A tryptophan near the N-terminus is the most distinctive residue of this site on universal stress protein G from Planctomycetia. The site also takes in a largely hydrophobic strand near the C-terminus, with helices and loops around it.

Target sequence: MKNWFMNKKVLVPVDFSEESMKAVDDAIEMADTNELVHVVHVAPDLDVTTPGVVWESISEDVQREHVLKTFAKTFASPKYDGVSYHVAFGDAGRGIVKHAEQIDADVIVMPSHGRAGFRRLLLGSVAERVLRLAHLPVLVLRH

Starting binder, a 63-residue minibinder: MKEEEEDFEELAKFLIEYVERKKEKFKIDEDEAREYFNEYEDSLALVLEFKDGSWILLVRKKR

Computed backbone of the complex, before any changes:
Amino acid sequence: MKNWFMNKKVLVPVDFSEESMKAVDDAIEMADTNELVHVVHVAPDLDVTTPGVVWESISEDVQREHVLKTFAKTFASPKYDGVSYHVAFGDAGRGIVKHAEQIDADVIVMPSHGRAGFRRLLLGSVAERVLRLAHLPVLVLRH
Amino acid sequence: MKEEEEDFEELAKFLIEYVERKKEKFKIDEDEAREYFNEYEDSLALVLEFKDGSWILLVRKKR
């Protein structure tokens, strides 16, 4: 059987929940190599009326640094060696799809965060939005 | 069948075989995994449901 994941880029959005961490582990297991696995966290945009947001790019750099440190702590195990980590800003669903397009991802692997999903199953709001917006395969997992 | 449909079918086939080999990792009880291969509006979809309430959903929007 051909391995569909051969040379395929896998995007895994995380919010550091247990379900998103399990999705990363599944993606690593399916992926050709960890270098093809891309993890992204979409942080909310800063409110422009907030006193500390004078230079949005500078503020985002500080937030990016904090999220990257969280990535380093969360994914310290050698099993994650080779994985790429990314920070984006904005609406989670749109940010996930936009980032997938930016890196030319072949598939998005993500948790449902809901009790049920597609059709007769309920999805979480982020997964539902990704499914509506994405033009690449989306694999939604509920463990 | 378009290239997108063929690619989706290859991925779906991989996932079905992957789950059959890796049942213990998904903590599926001893009953076999069920699968649904269907089209949903303007989407291609595969659903695998397991007795413990877990599931896998693969979706590809056409175009």

All structures and binding effects described here come from computation, not measurement. At the start, the binder's third strand pairs with the target's strand through backbone hydrogen bonds, from binder Trp55, Leu57 and Val59 to target Arg142, Val140 and Val138 respectively. The binder's first helix lies against target Trp4, Phe5, Glu29 and Met30. Each step makes substitutions in the best design so far and is compared with it.

## Step 1: positions 18, 58 and 63

With methionine in place of Tyr18, phenylalanine in place of Leu58 and threonine in place of Arg63, predicted affinity decreases sharply. Tyr18 donates a hydrogen bond to target Glu29, which methionine cannot do, and Leu58 rests on target Leu139. The variant has no reliable pose, so the cause is unresolved, and the starting design stays.

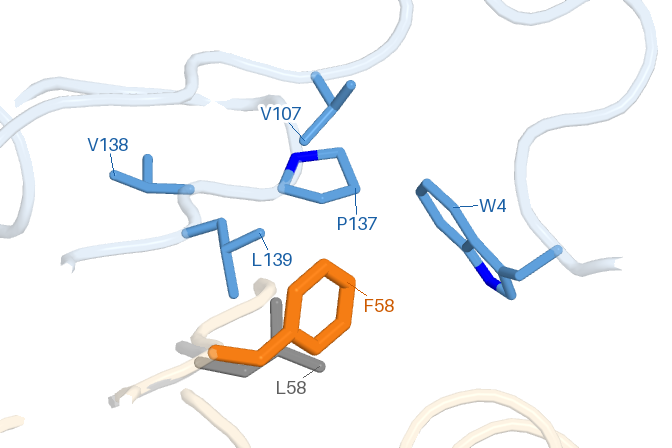
Phenylalanine in place of Leu58 near target Trp4, Pro137 and Leu139, with the old side chain gray, the new one orange and target residues blue. Only one of the repeated predictions is pictured each time, with dashes for its possible hydrogen bonds; only those that persist from model to model count as bonds in the text.

## Step 2: positions 40 and 58

Valine in place of Tyr40 and tryptophan in place of Leu58 bring a large decrease in predicted affinity. Valine loses the tyrosine's contact with target Phe118. The tryptophan keeps target Leu139 and adds Trp4, Val107 and Pro137, but binder Leu11 comes away from that proline. The big ring may be displacing its neighbors.

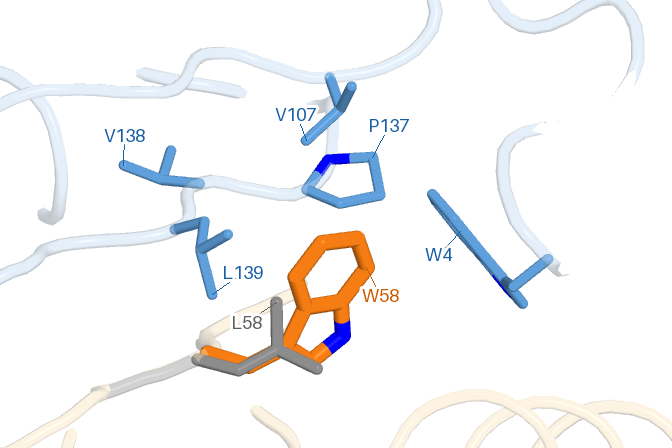
Tryptophan in place of Leu58, with target Trp4, Val107, Pro137 and Leu139.

## Step 3: positions 7 and 59

Predicted affinity decreases with threonine in place of Asp7 and isoleucine in place of Val59. Isoleucine keeps the valine's backbone pairing and its contact with target Leu131. Threonine still touches target Trp4 but lacks the aspartate's hydrogen bond to it, the more visible cost of the two substitutions.

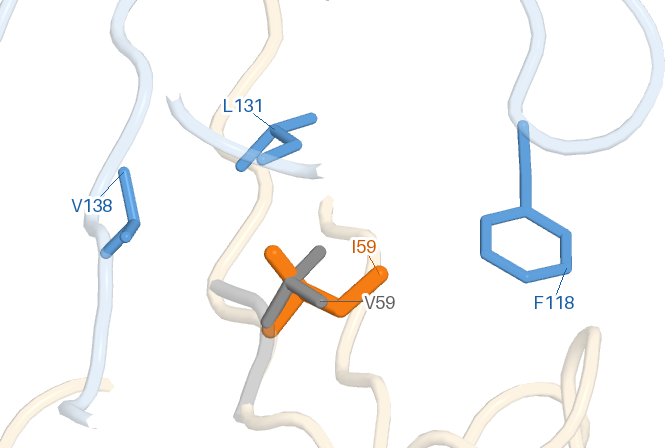
Isoleucine in place of Val59, with target Phe118, Leu131 and Val138.

## Step 4: positions 55 and 61

Phenylalanine in place of Trp55 and arginine in place of Lys61 leave predicted affinity essentially unchanged. The smaller ring gives up target Leu121 and Val140, gains Ala116 and keeps the backbone bond to Arg142. Arginine, like lysine, bonds to the backbone of target Arg132. Both appear tolerated, but neither is carried forward.

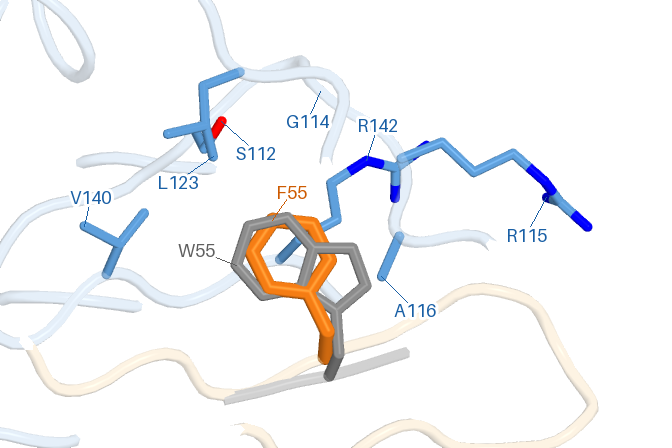
Phenylalanine in place of Trp55, with target Ser112, Ala116, Leu123, Val140 and Arg142.

## Step 5: positions 14 and 26

With leucine in place of Phe14 and methionine in place of Phe26, predicted affinity decreases. Binder position 26 has no lasting target contact either way, though it could affect the fold. Leucine keeps target Asn3 and Phe5 but trades Met30 for Trp4, suggesting that the ring spans this patch better.

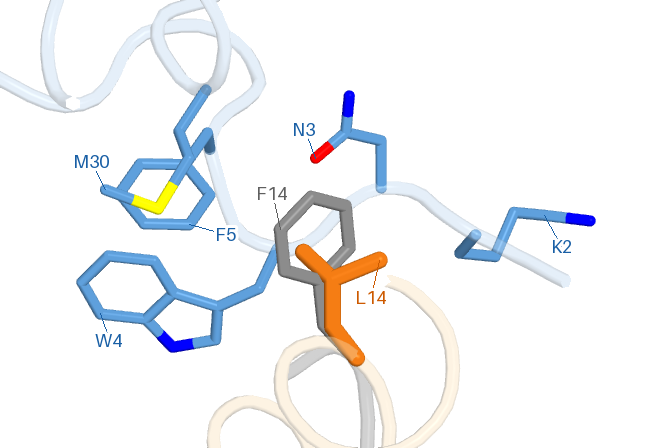
Leucine in place of Phe14, with target Asn3, Trp4, Phe5 and Met30.

## Step 6: positions 10 and 61

Tryptophan in place of Glu10, together with phenylalanine in place of Lys61, decreases predicted affinity. Where glutamate only grazes target Trp4, tryptophan lies against it and bonds to the backbone of target Lys2. Phenylalanine reaches target Leu131 but forfeits the lysine's bond to Arg132, and binder Phe14 leaves target Met30. These losses may outweigh the added aromatic contact.

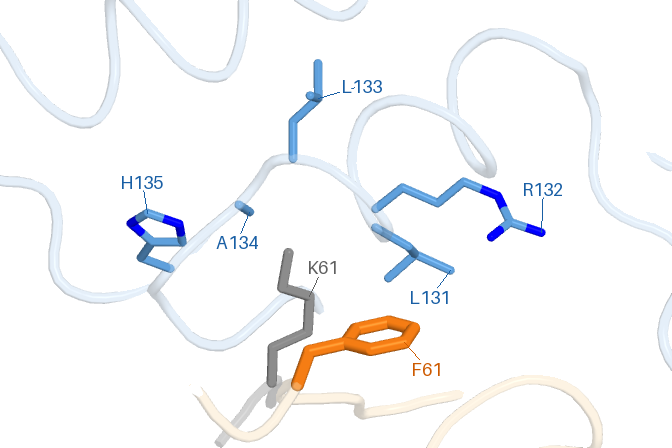
Phenylalanine in place of Lys61, with target Leu131, Arg132 and His135.

## Step 7: positions 40 and 60

Phenylalanine in place of Tyr40 and proline in place of Arg60 produce a steep decrease in predicted affinity. The ring no longer holds target Phe118, and proline only skims target Leu136 and Pro137, which arginine lies against. Binder Lys61 also loses its bond to target Arg132. In this pose, proline may constrain the end of the strand unfavorably.

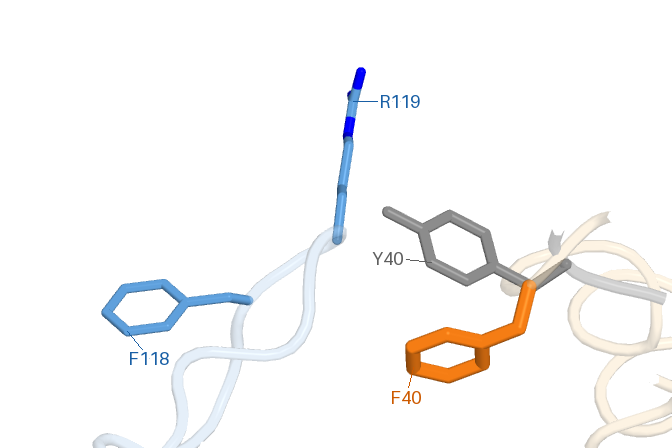
Phenylalanine in place of Tyr40, with target Phe118 and Arg119.

## Step 8: positions 11, 49 and 58

Given lysine in place of Leu11, arginine in place of Glu49 and lysine in place of Leu58, predicted affinity decreases greatly. No dependable pose emerges. Glu49 is peripheral, but Leu11 covers target Trp4, Phe5 and Pro137, and Leu58 covers target Leu139. Burying charges against this nonpolar surface is probably costly.

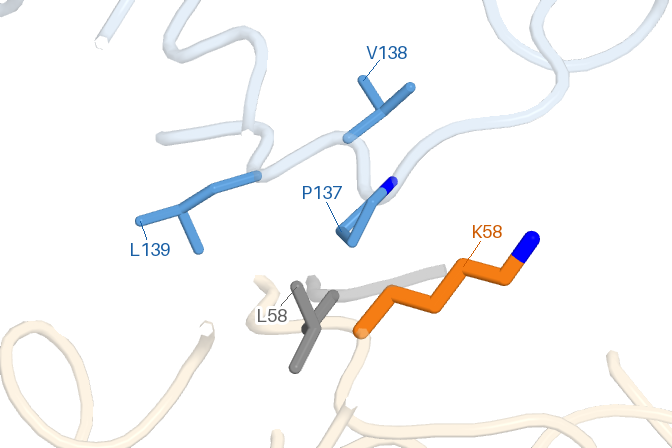
Lysine in place of Leu58, with the variant laid onto the earlier design's pose beside target Pro137, Val138 and Leu139.

## Step 9: positions 40, 54, 58 and 62

With phenylalanine in place of Tyr40, isoleucine in place of Ser54, isoleucine in place of Leu58 and histidine in place of Lys62, predicted affinity increases. The pose shifts, and the strand pairing slips by one residue: binder positions 54, 56 and 58 now bond to target Arg142, Val140 and Val138.

Because side chains alternate along a strand, this changes which face of the target each one meets. Ile58 lies against target Leu131 instead of Leu139, and binder Trp55 leaves target Ser112, Leu121 and Leu123 for Met30. Phe40, disengaged in step 7, now nestles against target Leu123, Leu131 and Arg132, while position 62 still makes no lasting contact. Isoleucine favors strand conformations and may encourage the new register, though no substitution is isolated. All four are carried forward.

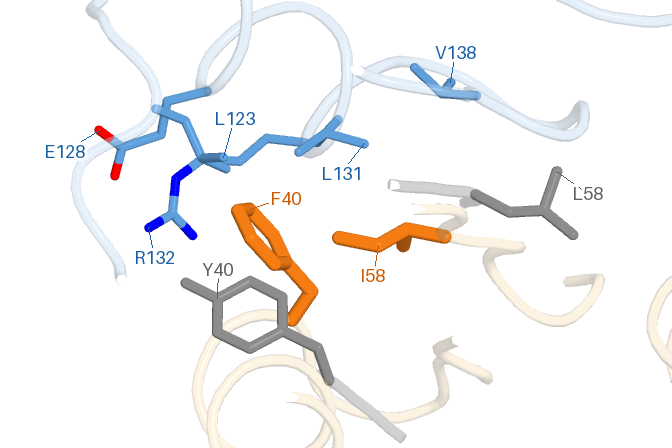
Phenylalanine in place of Tyr40 and isoleucine in place of Leu58, with the old binder laid onto the new pose beside target Leu123, Leu131, Arg132 and Val138.

## Step 10: positions 15, 29, 40 and 58

Phenylalanine in place of Leu15, proline in place of Asp29, tryptophan in place of Phe40 and tyrosine in place of Ile58 decrease predicted affinity sharply. The variant cannot be placed with confidence. Larger side chains may crowd target Leu139 and Leu131, which the originals already touch. Proline also removes the charge that pairs with target Arg120 and could disrupt the binder's first strand.

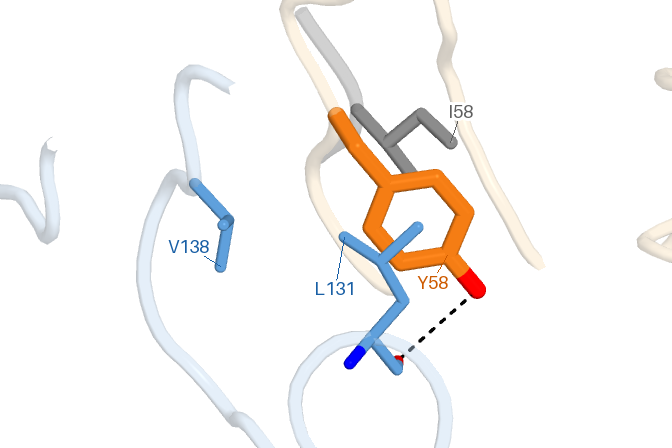
Tyrosine in place of Ile58, with target Leu131 and Val138.

## Step 11: positions 36, 56 and 57

A large decrease in predicted affinity follows methionine in place of Tyr36, phenylalanine in place of Ile56 and glutamine in place of Leu57. Tyr36 leans on target Leu123, Ile56 pairs with target Val140, and Leu57 hardly meets the target. Disturbing the pairing strand is a plausible cause, but there is no trustworthy pose to show it.

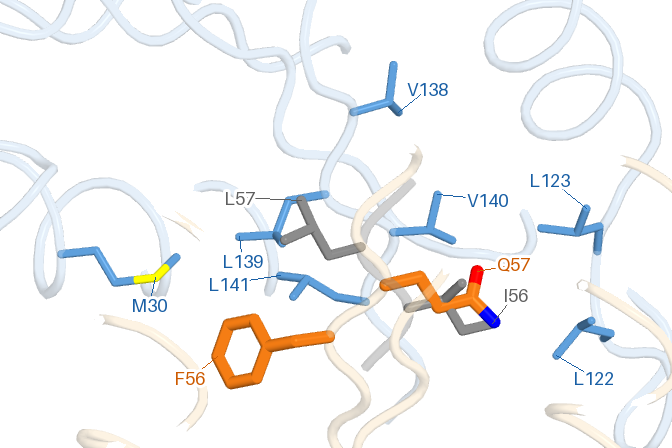
Phenylalanine in place of Ile56 and glutamine in place of Leu57, with target Met30, Leu123 and Val138 to Leu141.

## Step 12: positions 11, 53 and 56

Isoleucine in place of Leu11, threonine in place of Gly53 and leucine in place of Ile56 increase predicted affinity. Leu56 keeps the backbone pairing and adds side-chain contact with target Leu121, Leu123 and Val140, perhaps because it branches farther from the backbone. Ile11 keeps target Trp4 and Pro137 but releases Phe5, and position 53 remains marginal. The credit cannot be divided, and all three are kept.

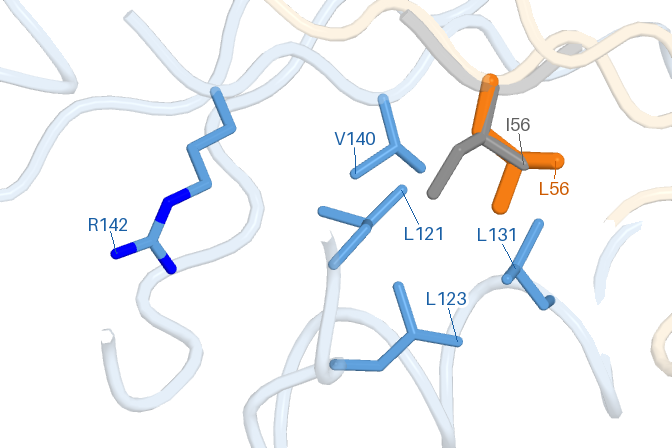
Leucine in place of Ile56, with target Leu121, Leu123 and Val140.

## Step 13: positions 27, 29 and 49

With aspartate in place of Lys27, glutamine in place of Asp29 and leucine in place of Glu49, predicted affinity decreases steeply. Lysine's like charge near target Arg120 is gone, but so is Asp29's salt bridge to it, and none of the new residues engages the target steadily. Binder Leu56 also slips off target Leu123. These changes only partly explain so large a drop.

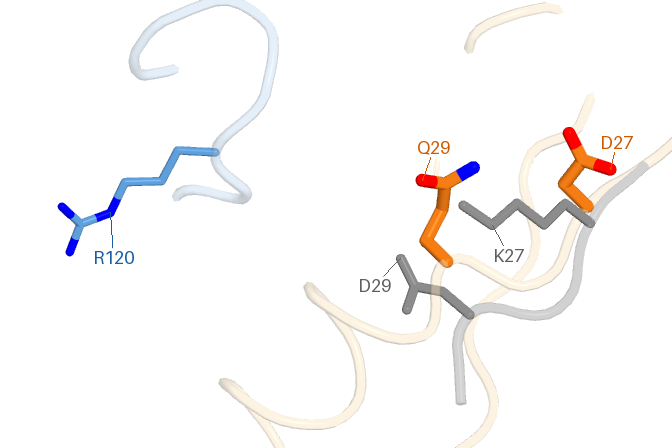
Glutamine in place of Asp29 and aspartate in place of Lys27, with target Arg120.

## Step 14: positions 49, 54, 55 and 60

Isoleucine in place of Glu49, threonine in place of Ile54, phenylalanine in place of Trp55 and proline in place of Arg60 greatly decrease predicted affinity. The pose shifts, with position 49 still out of contact. Thr54 keeps its backbone bond but loses target Leu121, and Phe55 retains target Leu141 without Met30 or Leu139. Proline trades hydrogen bonds to the backbone of target Leu131 and Arg132 for contact with His135 and Leu136. New salt bridges from binder Lys25 to target Asp26 and Glu29 apparently cannot offset the thinner hydrophobic contact.

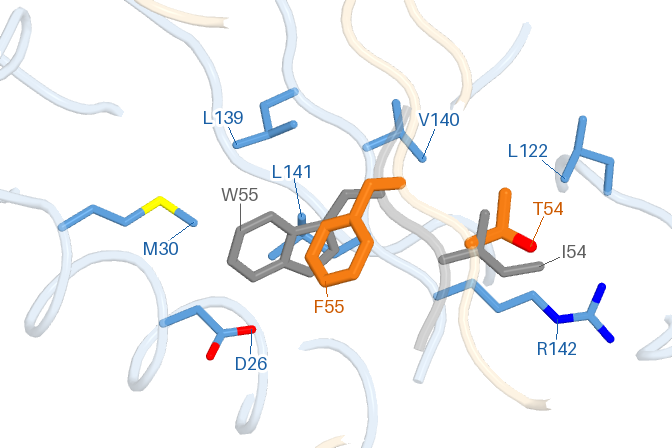
Threonine in place of Ile54 and phenylalanine in place of Trp55, with target Met30 and Leu139 to Arg142.

## Step 15: positions 15, 36 and 57

Predicted affinity decreases sharply with glutamate in place of Leu15, methionine in place of Tyr36 and lysine in place of Leu57. No convincing pose is found. Leu15 covers target Met30 and Leu139, and Leu57 brushes target Val138 and Leu139, both unpromising places for charge. Methionine also cannot make the tyrosine's hydrogen bond to the backbone of target Leu121.

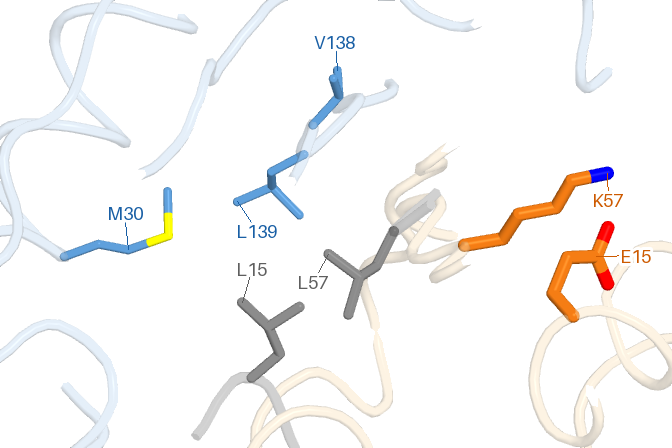
Lysine in place of Leu57 and glutamate in place of Leu15, with target Met30, Val138 and Leu139.

## Step 16: positions 55 and 56

With phenylalanine in place of Trp55 and isoleucine in place of Leu56, predicted affinity holds about level. Phenylalanine keeps target Met30, Leu139 and Leu141, so it is unlikely to explain step 14 alone. Isoleucine keeps target Val140 but loses Leu121 and Leu123, which cautions against crediting step 12 wholly to Leu56. Neither is retained.

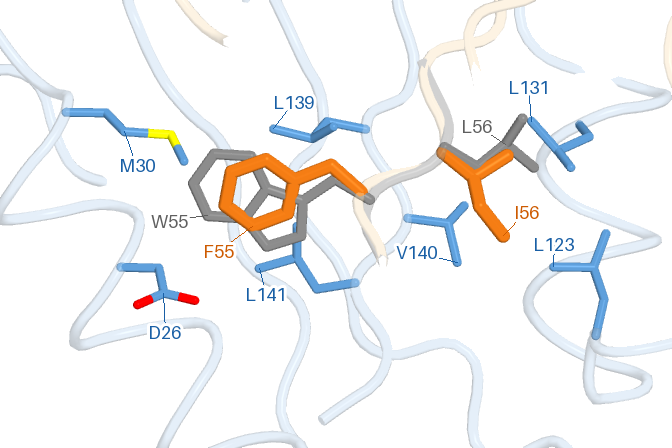
Isoleucine in place of Leu56 and phenylalanine in place of Trp55, with target Met30, Leu123 and Leu139 to Leu141.

## Step 17: positions 32, 36, 57 and 58

Arginine in place of Glu32, serine in place of Tyr36, tyrosine in place of Leu57 and glycine in place of Ile58 cause a large decrease in predicted affinity. The pose is too uncertain to read. Serine and glycine remove the bulk that meets target Leu123 and Leu131, glycine may loosen the strand, and arginine could repel target Arg120.

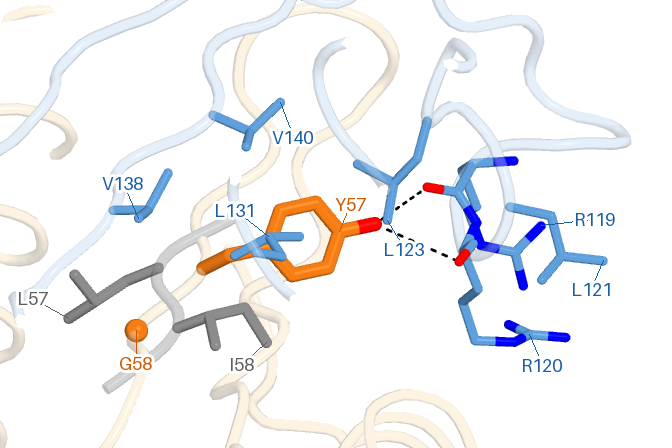
Glycine in place of Ile58 and tyrosine in place of Leu57, with target Arg120, Leu123, Leu131, Val138 and Val140.

## Step 18: positions 40 and 53

With valine in place of Phe40 and tryptophan in place of Thr53, predicted affinity decreases. Tryptophan gains a hold on target His143, but valine seems too short to reach target Leu123, Leu131 and Arg132 as the ring does. Binder Glu39 also loses its salt bridge to that arginine.

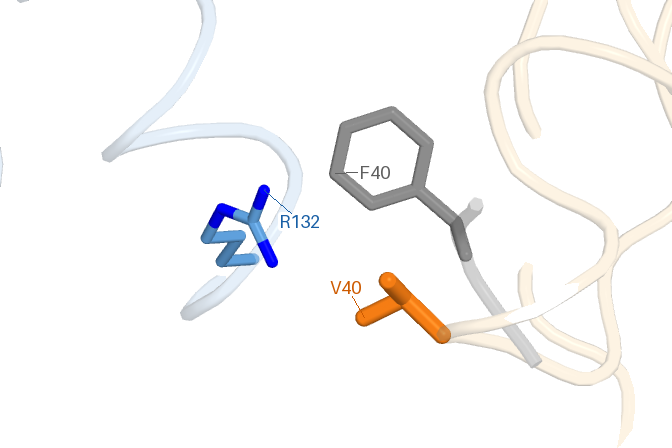
Valine in place of Phe40, with the old binder laid onto the new pose beside target Arg132.

## Step 19: positions 18 and 60

Phenylalanine in place of Tyr18 and proline in place of Arg60 increase predicted affinity. The ring stays against target Glu29 without its hydrogen bond. Proline gives up arginine's bonds to the backbone of target Leu131 and Arg132 and settles against His135 and Leu136. It may suit the end of the strand in this register, its earlier appearances having come with a different pose or different companions. The contacts do not fully explain the gain, and both substitutions are kept.

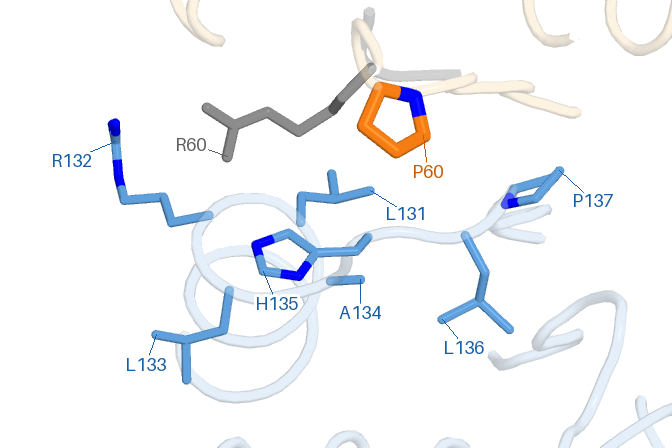
Proline in place of Arg60, with target Leu131, Arg132, His135 and Leu136.

## What this target wants from a binder

The best design overall combines steps 9, 12 and 19. Its modelled interface is confident, and its predicted affinity is far higher than at the start.

Final sequence: MKEEEEDFEEIAKFLIEFVERKKEKFKIDEDEAREYFNEFEDSLALVLEFKDTIWLLIVPKHR

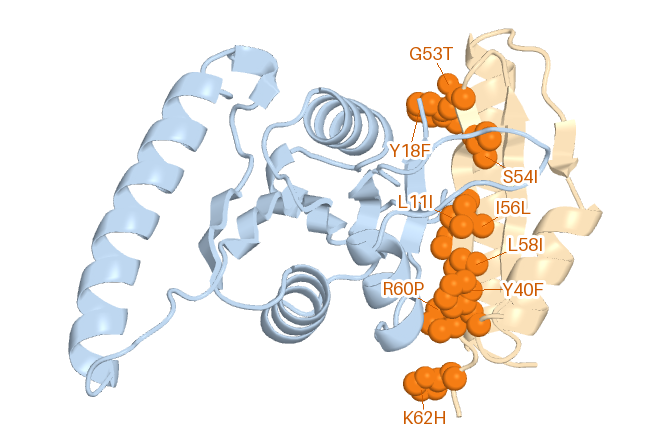
The whole final complex, with the target pale blue, the binder pale orange and side chains that differ from the start as orange spheres.

The predictions favor a binder strand that pairs with target Arg142, Val140 and Val138 through positions 54, 56 and 58, each carrying a branched aliphatic side chain. Position 55 takes tryptophan or phenylalanine on the opposite face, over target Met30, Leu139 and Leu141. Proline can close the strand at position 60, depending on its context.

On one side, the favored design sets Tyr36 and Phe40 against target Leu123 and Leu131, with acidic residues near target Arg120 and Arg132. On the other, its first helix offers Asp7 as a hydrogen-bond partner for target Trp4, aliphatic residues at 11 and 15, and aromatic rings at 14 and 18, with Lys22 pairing with target Glu29.

Although the substitutions come in groups, the predictions argue against charges at binder positions 11, 15, 57 and 58, aromatic rings or glycine at 58, and giving up the ring at 14, 36 or 40.